The starting design is a nanobody that sits along a lysine-rich helix near the N-terminus of its target, a 5-formyltetrahydrofolate cyclo-ligase from Halanaerobiaceae.

Target sequence: MIDKKKLREKYLAKRSSLTAGQVKKASDKIAAKFLDIVDRIAAERIMLYYSFRNEVITHDIIDKLLVQNKEVFLPYTVVAEKELQISRINDIKEDLIEGVYGVMEPRKKENQSIKDLDIVVVPGMVFTKKGYRLGYGGGYYDRFLSRLSEITRTIGFVFDSFLLNELTLEEHDLPVEMIITEKNIIDFRGDDY

Starting nanobody: EVQLVESGGGLVQPGGSLRLSCAASGRTSSITAMGWFRQAPGQEREFVALILLKEDFEDYSDSAKGRFTISRDNAKNTVYLQMNSLKPEDTGVYFCAAFELGKYGKSYWGQGTQVTVSS

Structure prediction before any mutation:
Amino acid sequence: MIDKKKLREKYLAKRSSLTAGQVKKASDKIAAKFLDIVDRIAAERIMLYYSFRNEVITHDIIDKLLVQNKEVFLPYTVVAEKELQISRINDIKEDLIEGVYGVMEPRKKENQSIKDLDIVVVPGMVFTKKGYRLGYGGGYYDRFLSRLSEITRTIGFVFDSFLLNELTLEEHDLPVEMIITEKNIIDFRGDDY
Amino acid sequence: EVQLVESGGGLVQPGGSLRLSCAASGRTSSITAMGWFRQAPGQEREFVALILLKEDFEDYSDSAKGRFTISRDNAKNTVYLQMNSLKPEDTGVYFCAAFELGKYGKSYWGQGTQVTVSS
Repeated sequence: MIDKKKLREKYLAKRSSLTAGQVKKASDKIAAKFLDIVDRIAAERIMLYYSFRNEVITHDIIDKLLVQNKEVFLPYTVVAEKELQISRINDIKEDLIEGVYGVMEPRKKENQSIKDLDIVVVPGMVFTKKGYRLGYGGGYYDRFLSRLSEITRTIGFVFDSFLLNELTLEEHDLPVEMIITEKNIIDFRGDDY
Repeated sequence: EVQLVESGGGLVQPGGSLRLSCAASGRTSSITAMGWFRQAPGQEREFVALILLKEDFEDYSDSAKGRFTISRDNAKNTVYLQMNSLKPEDTGVYFCAAFELGKYGKSYWGQGTQVTVSS
């Protein structure tokens, strides 16, 4: 089995090679599937990452959720606490600020409660077909996932060609409950729809 | 600021061989991986081969596996793609790419070299 460092380098290179058009086309399909799920489960309180570079794009999803009067929360990193915290946003233009390397984050860092989130969307470079992910390291999302209430739906966005059969798991690795690619939805909880 | 210059493309008959070269220049110390990608007319750009520059690791697409070999000469900042048993389906523009590690790393691309496989 390839070690995680080599795998991370391989998939960073492959993702960096995608054109803007490829990313947009696939992201639009993922967004459509996701928004249908939000409607079907009547989700109201939704946490999403704000996409950066060739990640699955979330910008239009966030805009549409705000137009629908959903409560939208974005994460920010608190290095001192080694954790992700969330803040509610109401307006992308007014409520986001550019941070390190052009990554957008909430202007106000209010550390709002995570206990009643309906959906948490988790980014990943790669996901397995069992819901585990390979990220950039640091374990921030694994720790965040461990704090969520049992009722919160966790969903990973990933391009289909970045969906793997397996990864080496570590003690604190936690899977998401659903994966959405441009081609498929894989639901590990099964019955809740 | 990395510049990539490909060479070695051309016209070849089915079953033939070509060797592509990609010379990297500029601020290459941050480059940790290089690879080859190709684009046929009317198709999306697709992965062919990748090599890590500081580790013993190579990867190939399914269509390249067994026929193509990627290699490197670190002293010359050059990677090569040996293409054997070429098929008409291998026709396209072959781009060299170089990658920096990390979430915030950049990618650099060459201008491409044409490979045409036809009888």

Numbering is sequential along each chain, with no antibody scheme. The nanobody's CDR2 covers the target's Lys5 to Lys14, CDR3 runs across the helix to the loop residues Arg53 and Tyr101, and the framework meets Lys14, Ser17 and Gln22. Structures and binding changes alike come from a model's predictions, and none is measured. Each round makes replacements in the template, the best design so far, and is judged against it.

Round 1 changes Phe99 to Ile in CDR3, which is predicted to be harmful. The ring lies against the target's Ala13 and Ser16, whereas isoleucine touches Leu12 and Ala13, and the binder's Asp59 loses its salt bridge to the target's Lys14. A branched chain probably covers this shallow patch less well than a flat ring.

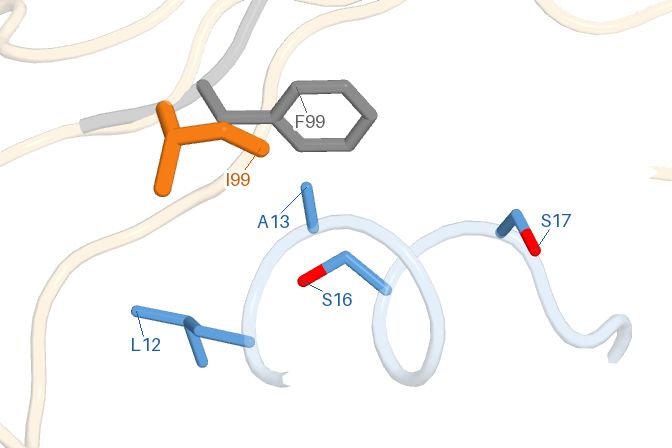
Phe99 to Ile beside Leu12, Ala13, Ser16 and Ser17, with the old side chain gray, the new one orange and target residues blue. Throughout, dashed lines are the polar contacts of just the one model drawn; only those that persist from model to model count as bonds in the text.

In round 2, Glu55 to Tyr in CDR2 is predicted to be helpful. Glutamate forms a salt bridge with the target's Lys5 but also sits near the like-charged Glu9. Tyrosine gives up the bridge and keeps the contact with Lys6. Relief from repulsion, plus a broad ring against the lysine's hydrocarbon stem, may explain the gain. This variant becomes the template.

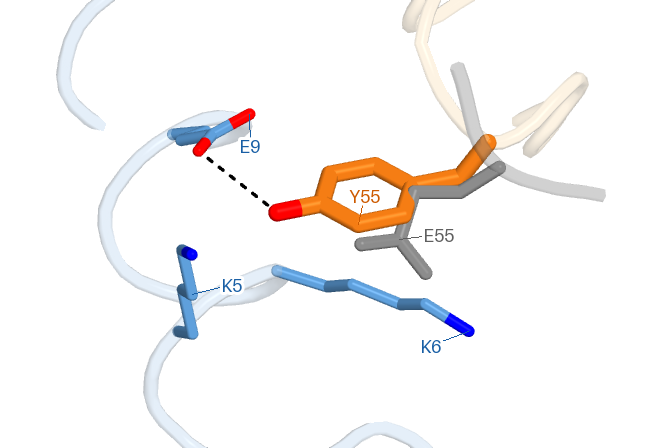
Glu55 to Tyr near the target's Lys5, Lys6 and Glu9.

Round 3 tries Ala33 to Phe in CDR1, and the predicted effect is very harmful. Alanine has no lasting contact, while the ring reaches the target's Leu12, Ala13 and Ser16. However, the framework's Glu44, Arg45 and Phe47 lose or rearrange their contacts, suggesting that the bulk levers the nanobody out of position.

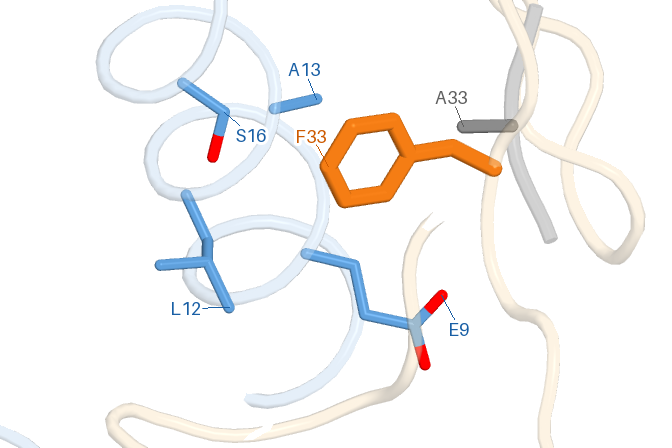
Ala33 to Phe with the target's Glu9, Leu12, Ala13 and Ser16.

Tyr55 to Asn, in round 4, is predicted to be harmful. The short amide only grazes the target's Lys6, where the ring rested. Since asparagine is also neutral, tyrosine's advantage seems to involve its surface as well as its lack of charge.

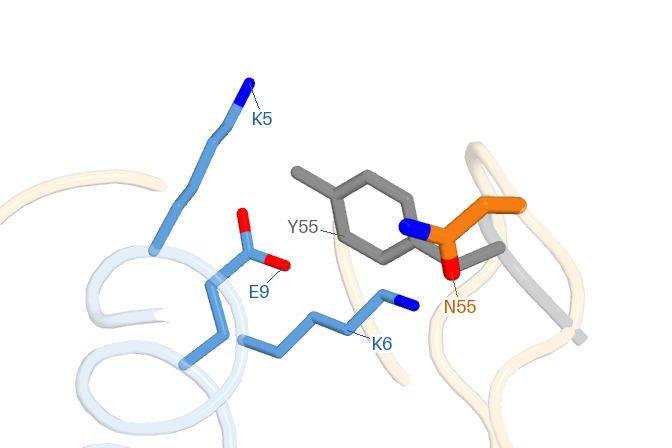
Tyr55 to Asn near the target's Lys5, Lys6 and Glu9.

Round 5 takes Ser107 to Gly in CDR3, a replacement predicted to be harmless. Serine only brushes the target's Ser16, so little is lost when glycine lets go. With no gain either, the template stays.

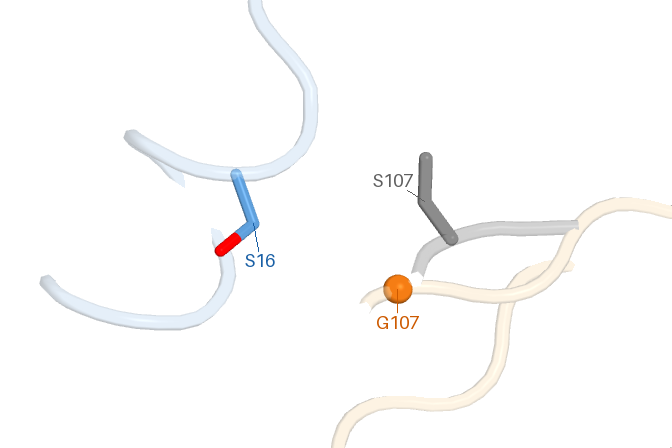
Ser107 to Gly beside the target's Ser16.

Round 6 combines Ala33 to Leu, Leu50 to Lys, Phe99 to Trp and Leu101 to Gln. The set is predicted to be very harmful. The model cannot place this variant reliably, so its contacts are unknown. In the template, the binder's Leu50 touches the target's Lys10 and Ala13, and a lysine there might be repelled, but no single replacement can be blamed.

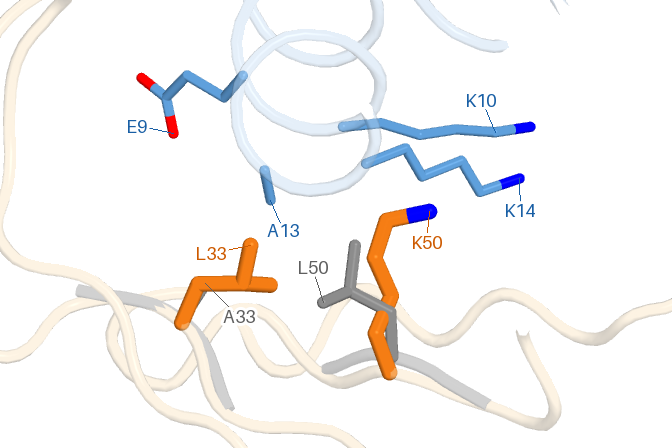
Leu50 to Lys and Ala33 to Leu, laid onto the template's pose near the target's Glu9, Lys10, Ala13 and Lys14.

In round 7, Ala33 to Ile is predicted to be harmless. Isoleucine gains contact with the target's Glu9 and Ala13, while the binder's Leu50 moves from Ala13 to Lys14. There appears to be room for a medium aliphatic side chain, but filling it brings no net benefit, and the template is unchanged.

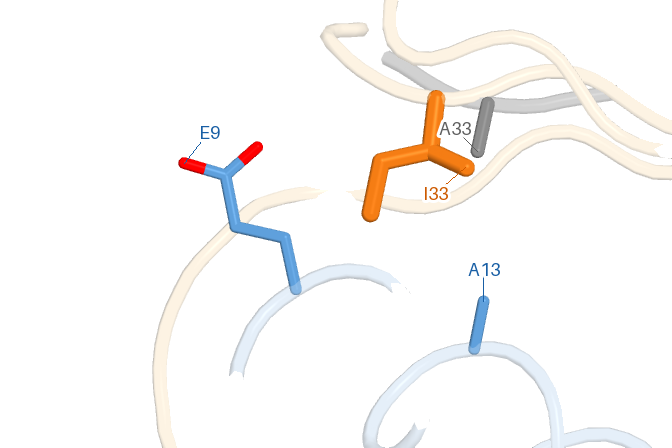
Ala33 to Ile beside the target's Glu9 and Ala13.

Round 8 changes Leu52 to Tyr in CDR2, with a very harmful predicted result. Leucine nestles against the target's Lys6 and Glu9. Tyrosine keeps Glu9 and hydrogen-bonds to the backbone of Lys10 but leaves Lys6, and the binder's Leu50, Tyr55 and Phe57 all lose contacts. The larger ring seems to unseat its neighbours.

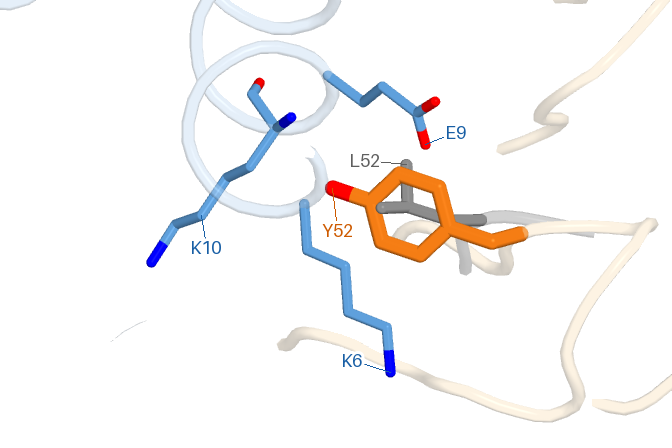
Leu52 to Tyr among the target's Lys6, Glu9 and Lys10.

Round 9 pairs Lys103 to Pro with Gly105 to Gln in CDR3, and together they are predicted to be helpful. Lysine only skims the target's Phe52 and Arg53, whereas proline rests on Tyr101 and makes a backbone hydrogen bond to Arg53. Glutamine trades glycine's backbone bond to Arg53 for contact with Leu12 and Arg53. A stiffer loop and a better-filled gap are both plausible reasons, though the credit cannot be divided. Both replacements enter the template.

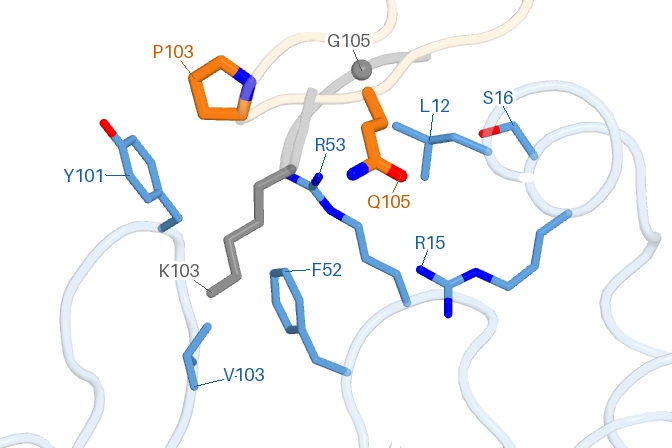
Lys103 to Pro and Gly105 to Gln, with target residues including Leu12, Phe52, Arg53 and Tyr101.

Round 10 takes Tyr55 to Lys and Pro103 back to Lys, a pair predicted to be harmful. In this template Tyr55 touches the target's Lys5, Lys6 and Glu9 and hydrogen-bonds to Glu9. Lys55 forms a salt bridge with Glu9 but loses Lys5. Lys103 keeps proline's contacts and adds a hydrogen bond to the target's Tyr101, while the binder's Gln105 leaves Leu12. Extra positive charge near a basic surface may outweigh the new bonds.

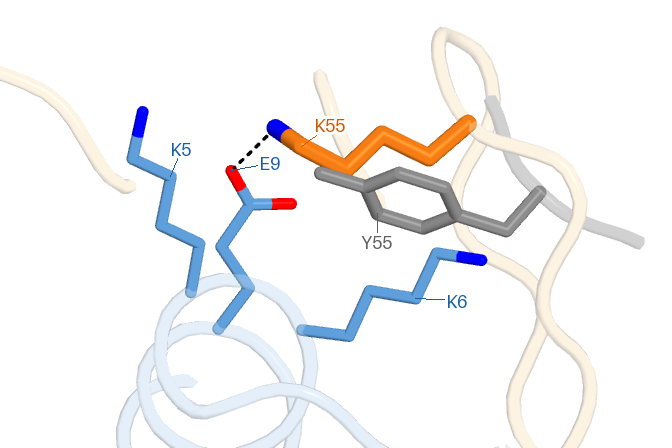
Tyr55 to Lys near the target's Lys5, Lys6 and Glu9.

Round 11 brings Thr32 to Asp, Ala33 to Val, Phe57 to Asp and Ser107 to Thr. The combination is predicted to be helpful. Phe57 lies against the target's Ile2 and Lys6, whereas Asp57 forms salt bridges with Lys6 and Lys10, although the binder's Asp59 gives up its own bridge to Lys10. Val33 settles onto the target's Ala13, Asp32 has no lasting contact, and Thr107 still only brushes Ser16. Charge matching is an attractive explanation, but Asp57 is not tested alone. All four are carried forward.

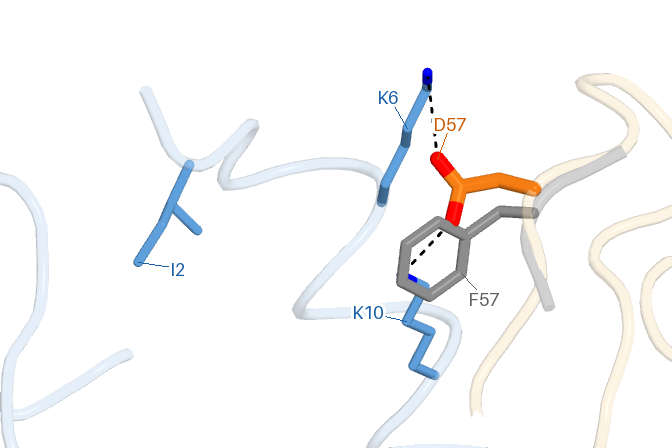
Phe57 to Asp with the target's Ile2, Lys6 and Lys10.

In round 12, Leu52 to Thr, Asp59 to Met, Leu101 to Phe and Tyr104 to Arg are together predicted to be very harmful. Thr52 retains the target's Lys10 but loses Lys6 and Glu9. Met59 cannot replace the salt bridge to Lys14, and Arg104 abandons the contact with the target's Tyr101. Phe101 adds Ala13 to leucine's partners, Glu9 and Leu12, which apparently does not compensate.

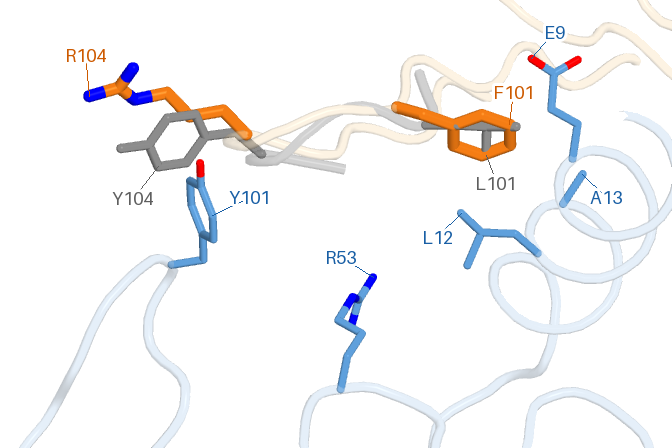
Leu101 to Phe and Tyr104 to Arg, with the target's Glu9, Leu12, Ala13, Arg53 and Tyr101.

Ser30 to Arg in CDR1, in round 13, is predicted to be harmless. Neither side chain holds any contact with the target, so the added charge is probably too distant to matter. The template keeps serine.

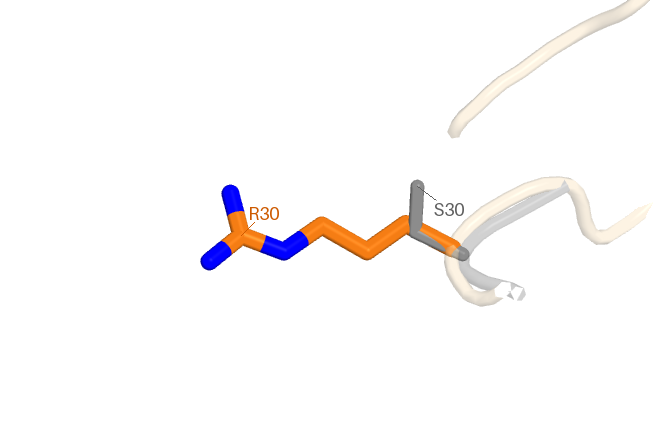
Ser30 to Arg, with no target residue close enough to draw.

Round 14 changes Tyr55 to Ala, Asp57 to Gln, Asp59 to Gln and Phe99 to Leu, and the prediction is very harmful. No trustworthy binding arrangement emerges. The set removes the acids that pair with the target's Lys6, Lys10 and Lys14, along with the rings at 55 and 99, so their separate costs are unknown.

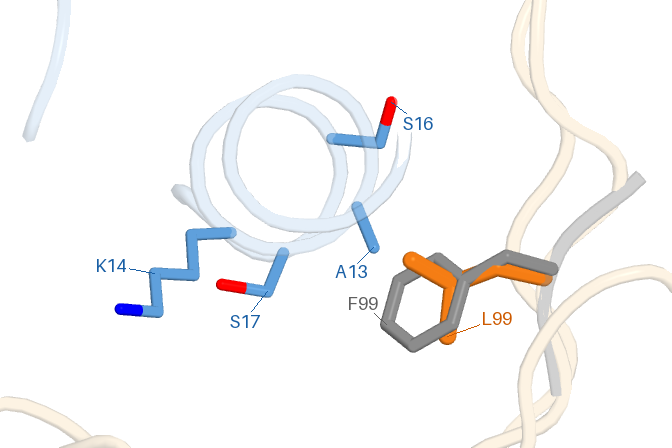
Phe99 to Leu, laid onto the template's pose beside the target's Ala13, Lys14, Ser16 and Ser17.

Round 15 tries Phe99 to Gln, which is predicted to be very harmful. Phenylalanine here spans the target's Ala13, Ser16 and Ser17. Glutamine holds only Ala13, adding a hydrogen bond to its backbone, while the binder's Glu44 and Gln105 lose their bonds to Gln22 and Arg53. As with isoleucine, the loss of the ring's broad coverage is the likely cost.

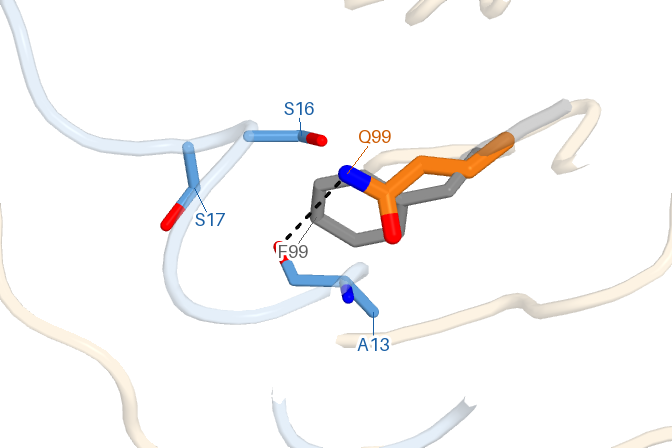
Phe99 to Gln beside the target's Ala13, Ser16 and Ser17.

For round 16, Leu50 to Phe in CDR2 is predicted to be harmful. The ring keeps the target's Lys10 and Lys14 and adds Ala13. Yet the binder's Glu58 loses its backbone hydrogen bond to Lys10, and Asp32 comes close to the target's Glu9. The added bulk may tilt the interface.

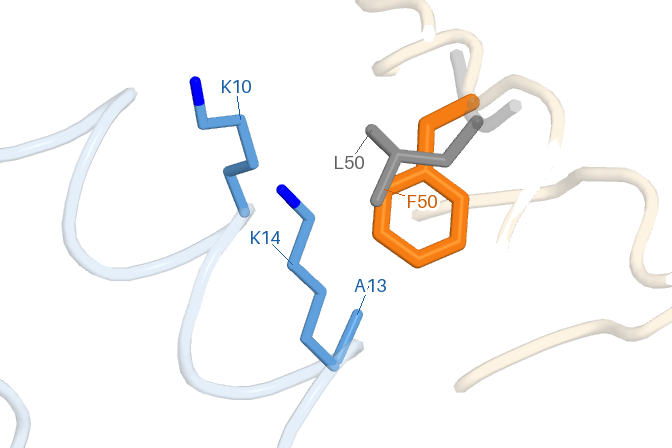
Leu50 to Phe with the target's Lys10, Ala13 and Lys14.

Round 17 joins Asp59 to Phe with Leu101 to Ala, for a very harmful predicted outcome. Phe59 still touches the target's Lys10 but has no salt bridge to Lys14, and Ala101 falls short of Glu9 and Leu12. The binder's Asp57 also loses its bridge to Lys10. Either replacement could be responsible.

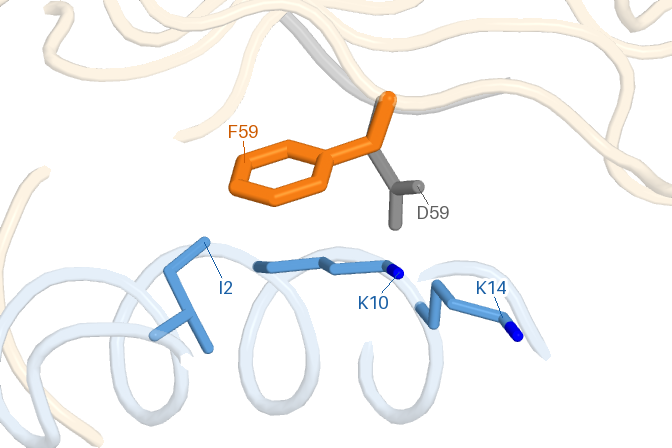
Asp59 to Phe near the target's Ile2, Lys10 and Lys14.

In round 18, Leu52 to Phe is predicted to be harmful. Like tyrosine, the ring loses the target's Lys6, though it stays against Glu9 and Lys10. The binder's Asp57 and Glu58 lose their bonds to Lys10, while Asp59 regains a bridge to it. Leucine's compact shape again seems the better fit.

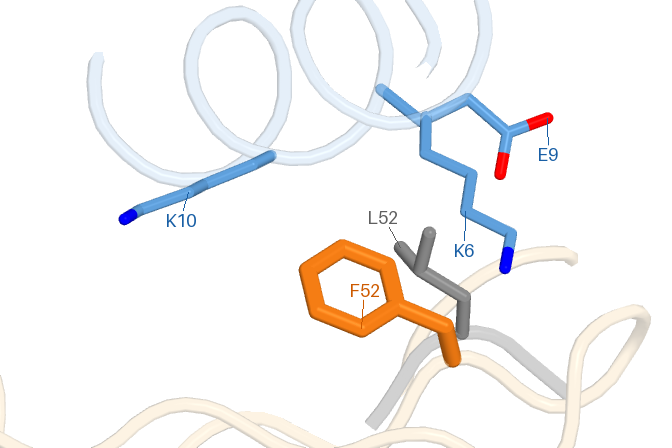
Leu52 to Phe among the target's Lys6, Glu9 and Lys10.

The best design overall is the template from round 11. It carries Thr32 to Asp, Ala33 to Val, Glu55 to Tyr, Phe57 to Asp, Lys103 to Pro, Gly105 to Gln and Ser107 to Thr. It is predicted to bind far better than the start, with a confidently modelled interface.

Final nanobody: EVQLVESGGGLVQPGGSLRLSCAASGRTSSIDVMGWFRQAPGQEREFVALILLKYDDEDYSDSAKGRFTISRDNAKNTVYLQMNSLKPEDTGVYFCAAFELGPYQKTYWGQGTQVTVSS

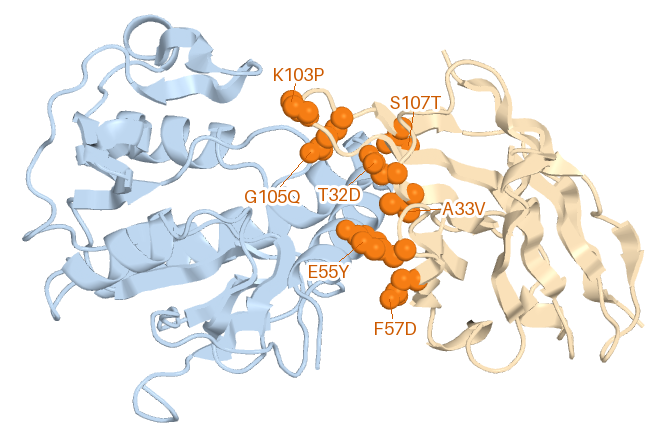
The whole final complex, with the target pale blue, the binder pale orange and side chains that differ from the start as orange spheres.

Against this target, the predictions favor a binder that matches both the charged tips and the hydrocarbon stems of the helix's lysines. Aspartates at binder positions 57 and 59 pair with the target's Lys6, Lys10 and Lys14, though their support comes only from combined replacements. Leucines at 50 and 52 fit against the stems, and tyrosine at 55 covers Lys6 without placing an acid beside Glu9.

Further along, the predictions favor phenylalanine at 99 over the target's Ala13, Ser16 and Ser17, and a small or medium aliphatic residue at 33. The best design also has Leu101 against the target's Glu9 and Leu12, with Pro103, Tyr104 and Gln105 engaging Arg53 and Tyr101, while its framework holds Lys14, Ser17 and Gln22. Positions 30 and 107 tolerate the changes tried.

The predictions argue against rings at 33, 50 or 52, against giving up the rings at 55 or 99 and, less certainly, against adding positive charge or removing acids opposite the lysines. A new contact or hydrogen bond tends not to pay when neighbouring residues lose theirs.